Side-chain swaps in a minibinder designed against HmoA

The target is the heme-degrading monooxygenase HmoA from Alphaproteobacteria. Its binding site combines a largely hydrophobic patch of strands, helices and loops with a neighboring run of charged helical residues.

Target sequence: MTPTNRLRSAIAATALTMASPAAADVTLINVFEVPAGQEQRAIAAWEEARDFLKTQPGYVTTTLHQAVTPDARFALINVATWTSAEAFAEATRRMREAGVFPAIEGLKINPALYRVVRGDESGTPEQD

Starting binder, 89 residues: MVTEEEVEEVLEEFREDIGDKEVLRRIREMLEELLEEAKAGNEEAAELFKMVLIYLSLYDFFGEVRPISEEMEKIFELFDEFVEFYRSR

Backbone model:
């Protein structure tokens, strides 16, 4: 029975490390107005940017959403997470320097950075 | 010295008419002043410069600021100088 306490202590230490508050992640949300008939080209351009950005320090994840209702003003919405706004800006600078320019004529972007202020209990810290 | 309120005002104008030459010129001039102050050790100026850098990076992501105007090229050069200054410290 005594050896079991060492295993539990190691598990508890791991849980404490995983429970440490994450650095202040930022959420990038970009809603796109996409010219008619350009949705697949916009997705391909997004994939080019994603393939570069996923290799950069501070990248966490991104998901691209396509509207399922036929008259949505914003045909595409990207939701990305970065460890910091600075990491995102540096990655964007490096993408520009690398000559990665995903562009679609007439595409309109509406980007902003957000922080989580409410959520379910999936381990997201709720802070003001 | 450039204030946070002045930065917020010009970024709002940028969002309302992305690529406007006069707005971009004002941003470039503001960044030049902030960079000189940041290099002289003014931490508030460095934070304001970084705010502009981050904000404009949102629009560089999908090329909304393209084609790249002469003013936008100068702005990118100031961003590079800022990053190099802090990386080399």
């Amino acid at each position: 029975m005594t050896p079991t306490n060492r295993l539990r202590s190691a598990i508890a230490a791991t849980a404490l490390t995983m429970a440490s508050p994450a650095a202040a992640d930022v959420t990038l949300i970009n809603v796109f107005e996409v010219p008619a008939g350009q949705e697949q080209r916009a997705i391909a351009a997004w994939e080019e940017a994603r393939d570069f950005l996923k290799t950069q320090p501070g990248y966490v994840t991104t998901t691209l959403h396509q509207a399922v209702t036929p008259d949505a003003r914003f045909a595409l919405i990207n939701v990305a997470t970065w460890t910091s706004a600075e990491a995102f800006a540096e990655a964007t600078r490096r993408m520009r320097e690398a000559g990665v320019f995903p562009a679609i004529e007439g595409l309109k972007i509406n980007p902003a950075l957000y922080r989580v202020v409410r959520g379910d209990e999936s381990g997201t810290p709720e802070q003001d | 010295m450039v204030t946070e309120e002045e930065v917020e005002e010009v970024l709002e104008e940028f969002r309302e008419d992305i690529g406007d030459k006069e707005v971009l010129r004002r941003i470039r001039e503001m960044l030049e002043e902030l960079l000189e102050e940041a290099k002289a050790g003014n931490e508030e100026a460095a934070e304001l410069f970084k705010m502009v850098l981050i904000y404009l990076s949102l629009y560089d992501f999908f090329g909304e600021v393209r084609p790249i105007s002469e003013e936008m090229e100068k702005i990118f050069e100031l961003f590079d100088e800022f990053v190099e200054f802090y990386r080399s410290r």

In the starting complex, the binder's third helix lies against the target's A85, E86, F88, A89 and I109 to L113. The following loop reaches target residues including F32, W46, M95 and P102, and the fourth helix faces the target's R93 and R96. All structures and binding effects here are computed and would need experimental confirmation. Each trial modifies the best design so far, called the baseline, and swapped residues always belong to the binder.

Trial 1 combines A46→V in the third helix with E64→N in the loop. A46 has no steady target contact, while E64 rests against the target's I109. Swapping in the pair is predicted to give a stronger binder, and both swaps enter the baseline. V46 remains out of contact and N64 only grazes the target's L107, but the pose shifts, bringing the binder's R87 into a salt bridge with the target's E90 and near the like-charged R94. Removing a charge beside hydrophobic residues may help, although neither swap is tested alone.

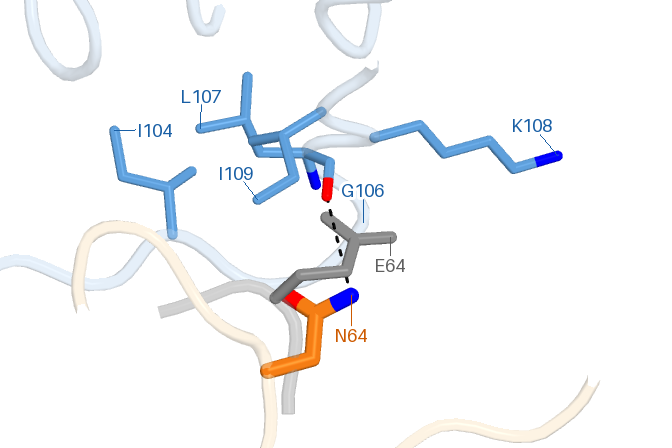
E64→N near the target's L107 and I109, with the old side chain in gray, the new one in orange and target residues in blue. Dashes in these pictures mark polar contacts in a single prediction; the description keeps to bonds found in a majority of the models.

Trial 2 pairs G63→E in the loop with R87→E in the fourth helix. G63 lightly touches the target's P102 and A103, and R87 pairs with E90 near R93 and R94. In this variant, the predicted bond with the target is far weaker than in the baseline. E63 meets the target's F101 and A103 and forms a backbone hydrogen bond with P102, while E87 has no steady contact. The pose moves, and the binder's D80 loses its salt bridge to the target's R96. Lost glycine flexibility or the charge reversal could be responsible.

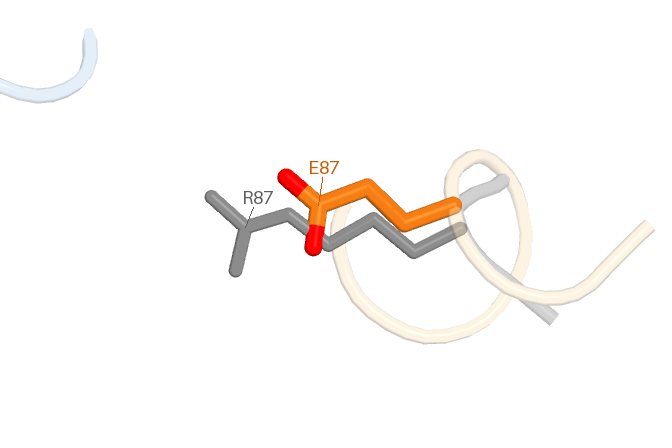
R87→E, with the old binder laid onto the new pose and no target residue close enough to draw.

Trial 3 makes R87→K, replacing the arginine that pairs with the target's E90. According to the prediction, this leaves the binder about equally good at holding the target, and R87 stays. In a shifted pose, K87 lacks the salt bridge and remains near the target's R93. That bridge therefore seems dispensable, perhaps because nearby positive charges offset its benefit.

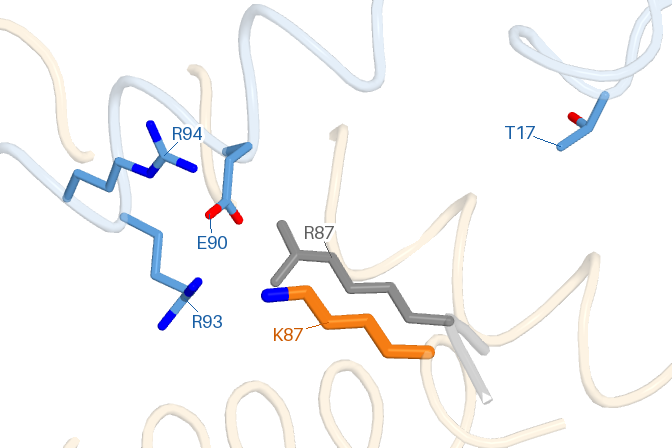
R87→K with the target's E90, R93 and R94.

Trial 4 combines F62→V in the loop with D80→Q in the fourth helix. F62 sits against the target's F32, A45, W46, P102 and L107, and D80 forms salt bridges with R93 and R96. These swaps are expected to leave a far weaker binder and are discarded. No reliable pose emerges. Valine offers much less hydrophobic surface and glutamine has no charge to pair with arginine, so either could contribute.

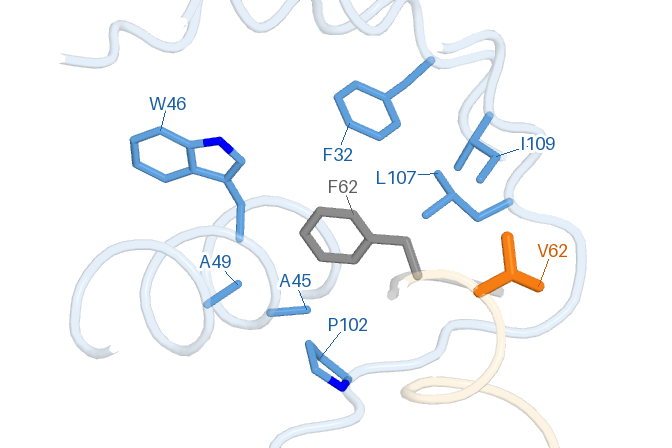
F62→V laid onto the earlier design's pose, with the target's F32, A45, W46, P102 and L107.

Trial 5 introduces V65→L at a loop position with no steady target contact. The variant's computed bond with the target is stronger than the baseline's, so L65 is carried forward. Leucine makes no steady contact either, while the binder's F62 loses its packing against the target's P102 and D80 loses its bridge to R96. The contacts do not explain the gain, though an effect on the loop's own shape is possible.

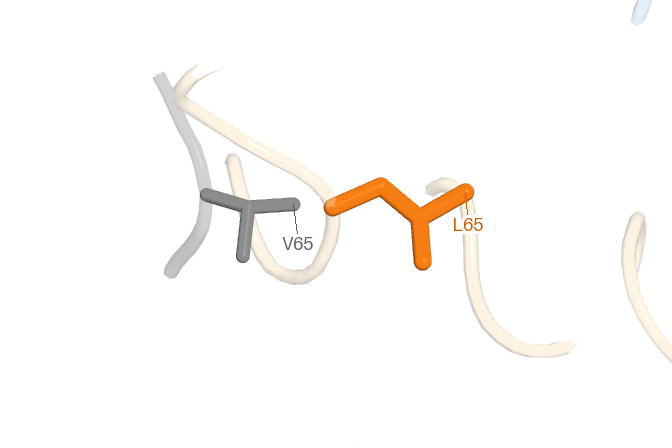
V65→L, with no target residue close enough to draw.

Trial 6 joins L53→V in the third helix with F61→D in the loop. The binder's L53 just reaches the target's A89, and F61 lies against the target's L53, F88 and M95. The prediction is that the pair makes the binder worse at holding the target, and neither is kept. V53 still grazes A89, while D61 only brushes the target's M95 and I109. A carboxylate in hydrophobic surroundings is a plausible cause, but its effect cannot be separated from the valine's.

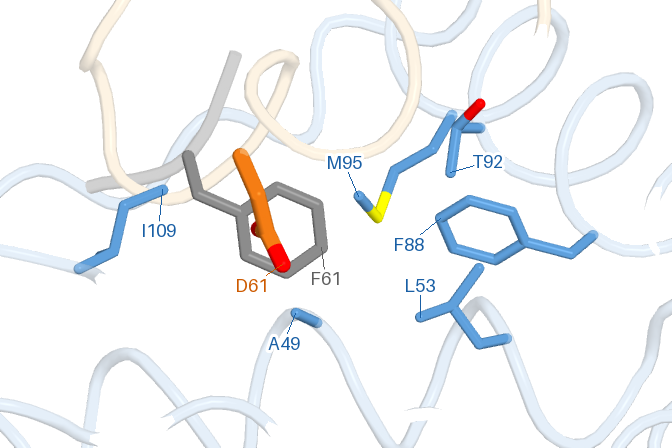
F61→D with the target's L53, F88, M95 and I109.

Trial 7 tests F76→L in the fourth helix, where the ring rests on the target's R96. Swapping in leucine is predicted to weaken the binder, so F76 remains. L76 still touches R96, but the binder's L58 loses contact with the target's L28. An aromatic face can interact favorably with arginine in a way an aliphatic chain cannot, which may account for the difference.

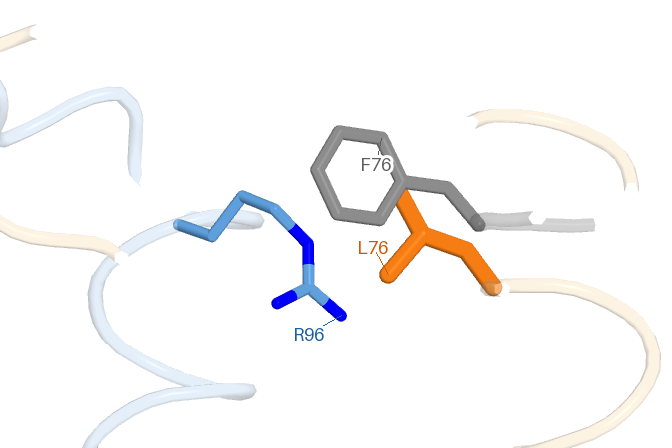
F76→L beside the target's R96.

Trial 8 makes S57→I in the third helix, where serine sits against the target's A89 and T92. In the S57→I variant, modelled binding is much weaker than in the baseline, and the swap is dropped. The complex has no dependable pose. The two helices probably approach too closely here to admit a bulky, branched side chain.

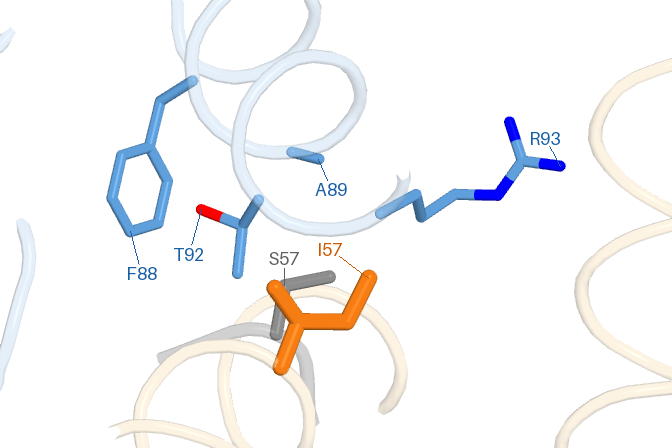
S57→I with the target's F88, A89, T92 and R93.

Trial 9 introduces Y59→R, replacing a third-helix tyrosine that covers the target's I109 and P111. According to the prediction, arginine makes the binder far worse at holding the target, and Y59 is retained. R59 makes only glancing contact with the same residues. Their nonpolar surface likely suits a flat ring better than a flexible, charged chain.

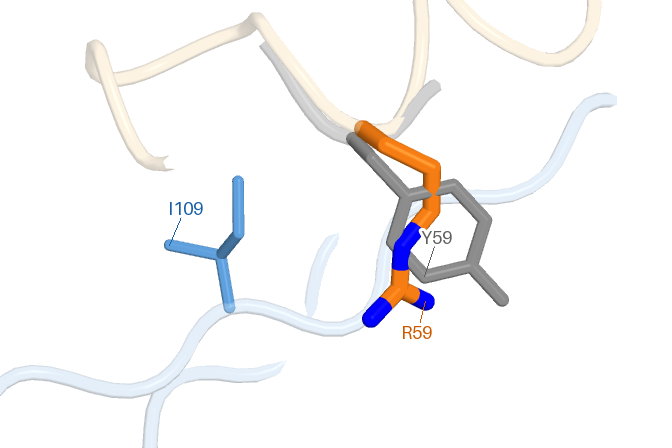
Y59→R near the target's I109, with the old binder laid onto the new pose.

Trial 10 tests F61→M at the loop residue touching the target's L53, F88 and M95. Methionine is expected to leave an about equally good binder, and the baseline is unchanged. M61 packs against the target's F88, T92 and M95, while the neighboring F62 trades contact with the target's A45 for P102. Together with the aspartate variant, this suggests that position 61 needs hydrophobic bulk but not necessarily a ring.

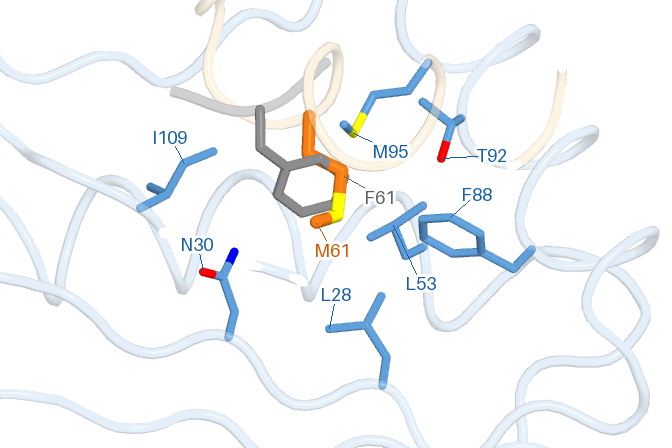
F61→M with the target's L53, F88, T92 and M95.

Trial 11 makes L58→R in the third helix. The leucine nestles among the target's L28, F88, P111, A112 and L113. With arginine, the predicted bond is far weaker than in the baseline, so L58 stays. The variant cannot be placed on the target with confidence. A longer, charged side chain probably fits poorly in this nonpolar pocket and is costly to bury.

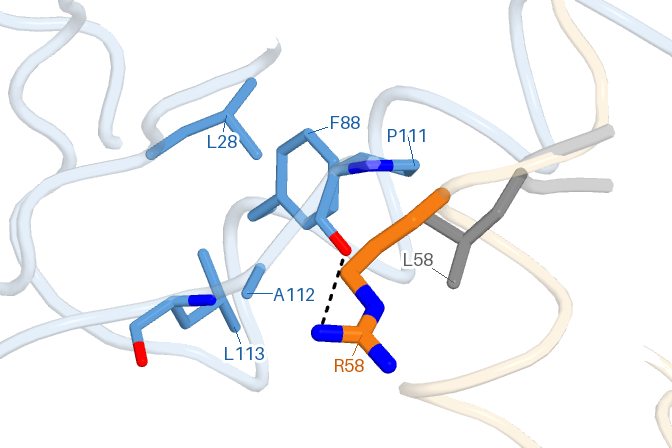
L58→R among the target's L28, F88, P111, A112 and L113.

Trial 12 introduces F62→Y, where the ring now contacts the target's F32, A45, W46, L107 and I109. By prediction, the binder is no better or worse at holding the target, and F62 is kept. Y62 preserves most of this packing, exchanges I109 for the target's A49 and P102, and forms a backbone hydrogen bond with P102. The pocket appears to tolerate the hydroxyl without rewarding it.

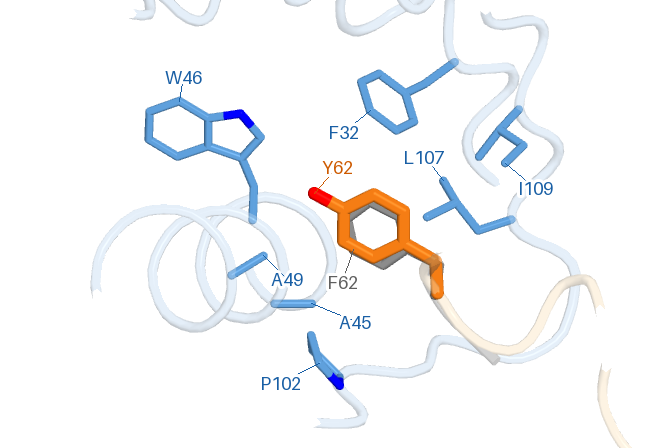
F62→Y with the target's F32, A45, W46, A49, P102 and L107.

Trial 13 combines L58→W with R87→E. L58 occupies the pocket between the target's L28, F88 and P111 to L113, and R87 pairs with the target's E90. Swapping in both is predicted to leave a much weaker binder, and they are discarded. The pose changes, with W58 packing only against F88 and P111, E87 out of contact, and the binder's S57 parted from the target's A89. Tryptophan may be too large, but E87 also appears in the much weaker variant of trial 2, so the cause remains uncertain.

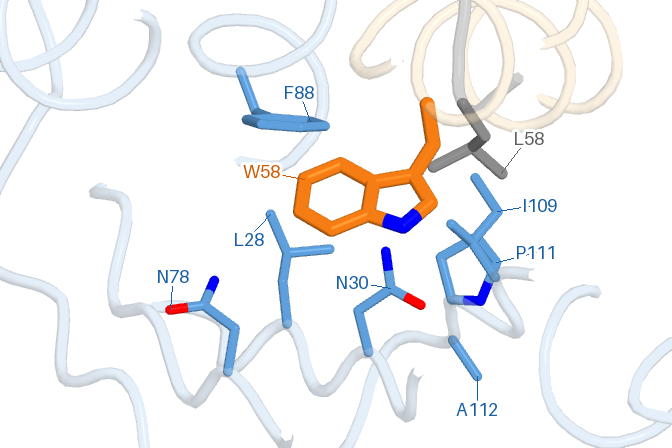
L58→W with the target's L28, F88, I109, P111 and A112.

Trial 14 tests F76→M, again replacing the ring on the target's R96. The computed bond in this variant is far weaker than in the baseline, which keeps F76. Methionine maintains contact with R96, but the pose shifts and the binder's L58 again loses the target's L28. Both nonaromatic replacements thus suggest that the ring helps seat the binder, although the contacts do not clearly explain why methionine costs more than leucine.

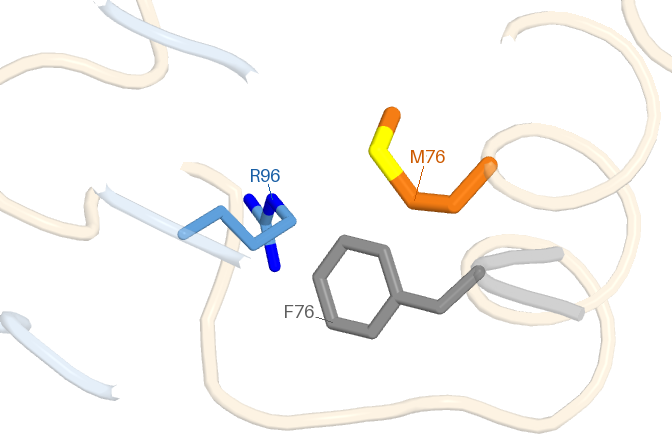
F76→M beside the target's R96.

Trial 15 makes F62→T, removing the ring that lies among the target's F32, A45, W46, L107 and I109. According to the prediction, threonine makes the binder worse at holding the target, and it is not adopted. T62 packs only against the target's I109 and P111. The binder settles differently, gaining some contacts while its L58 loses the target's L28 and L113. Threonine is probably too small and polar to fill the space that phenylalanine or tyrosine occupies.

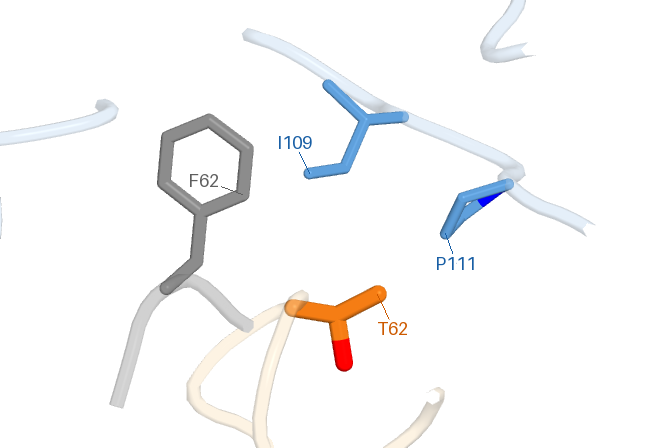
F62→T near the target's I109 and P111, with the old binder laid onto the new pose.

Trial 16 pairs F61→D with F62→L. F61 contacts the target's L53, F88 and M95, and F62 fills the pocket by F32 and W46. The two swaps are expected to give a weaker binder, so both phenylalanines remain. D61 merely skims the target, and L62 keeps F32 and L107 but loses A45, W46 and I109. Reduced hydrophobic packing is the likely cause, with each swap's share unresolved.

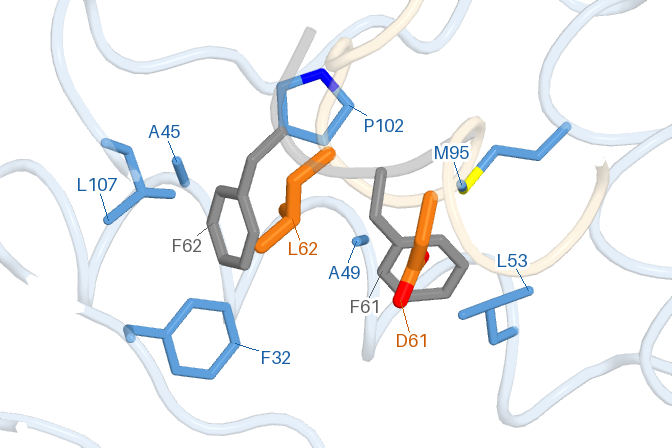
F61→D and F62→L with the target's F32, A45, L53, M95 and L107, the old binder laid onto the new pose.

Trial 17 introduces L53→W at the third-helix residue that only grazes the target's A89. In this variant, the predicted bond is stronger than in the baseline, and W53 is carried forward. The indole lies against the target's A89 and E90. Elsewhere, the binder's F62 gains contact with the target's I104, V83 packs against R93, and D80 recovers its bridge to R96. The larger side chain seems to span a gap that leucine and valine leave open.

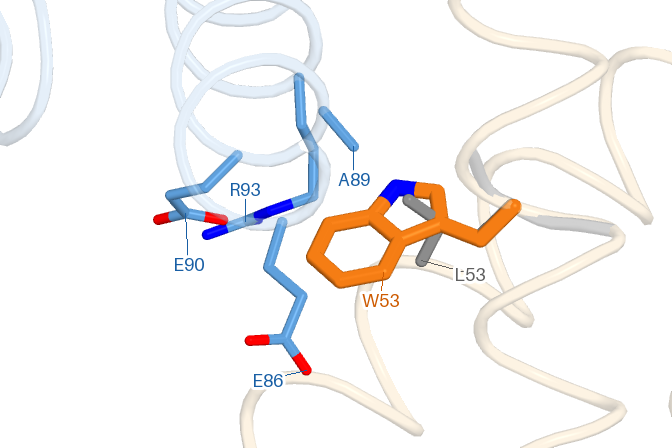
L53→W with the target's E86, A89, E90 and R93, the old binder laid onto the new pose.

Trial 18 makes E12→D in the first helix, at a position without steady target contact. The prediction leaves the binder about as good at holding the target, and E12 stays. D12 brushes P3, T4 and L7 near the target's N terminus. Such light contact outside the main site probably contributes little.

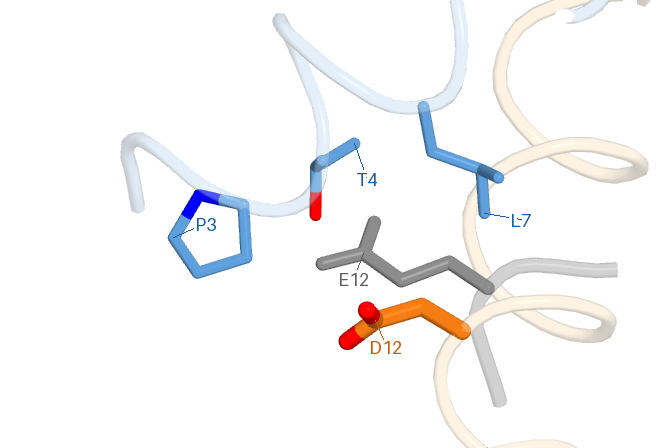
E12→D with the target's P3, T4 and L7.

Trial 19 tests E5→Y, also in the first helix and likewise without steady target contact. Swapping in tyrosine is predicted to give an equally good binder, so the baseline stands. Y5 packs against the target's R8 and hydrogen-bonds to it. This N-terminal stretch may be too mobile for the added contact to matter.

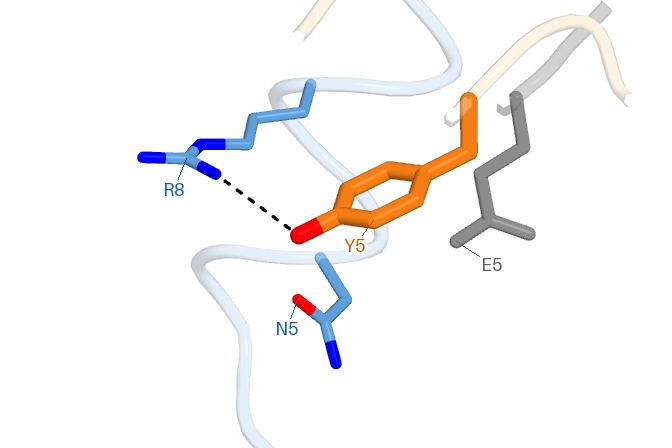
E5→Y with the target's N5 and R8.

The best design overall is that of trial 17, carrying A46→V, L53→W, E64→N and V65→L. Its interface is modelled with confidence, and it is predicted to bind far better than the starting design.

Final sequence: MVTEEEVEEVLEEFREDIGDKEVLRRIREMLEELLEEAKAGNEEAVELFKMVWIYLSLYDFFGNLRPISEEMEKIFELFDEFVEFYRSR

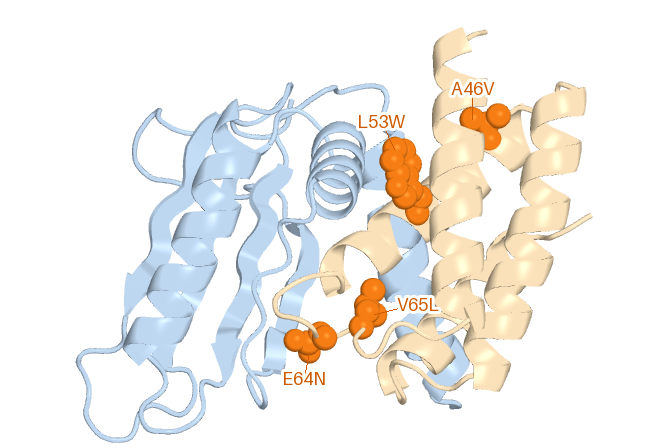
The final complex, with the target in pale blue, the binder in pale orange and side chains that differ from the start as orange spheres.

The predictions favor a binder with a well-fitted hydrophobic center. This means leucine at binder position 58 for the target's L28, F88, P111 and L113, tyrosine at 59 against P111, phenylalanine or methionine at 61 beside M95, and phenylalanine or tyrosine at 62 by F32 and W46. Along the target's helix, they favor tryptophan at binder position 53, a small residue at 57 and an aromatic ring at 76 against R96. The best design also pairs its K50 with the target's E86, D60 with R96, and D80 with R93 and R96, although none of these salt bridges is tested in isolation. It retains V46, N64 and L65, whose roles the contacts leave unclear.

The changes to avoid are charge in the hydrophobic center, bulk at 57, and loss of the ring at 62 or 76. Glutamate at 87 is suspect but appears only alongside other swaps, and added contacts with the target's N terminus bring no predicted benefit.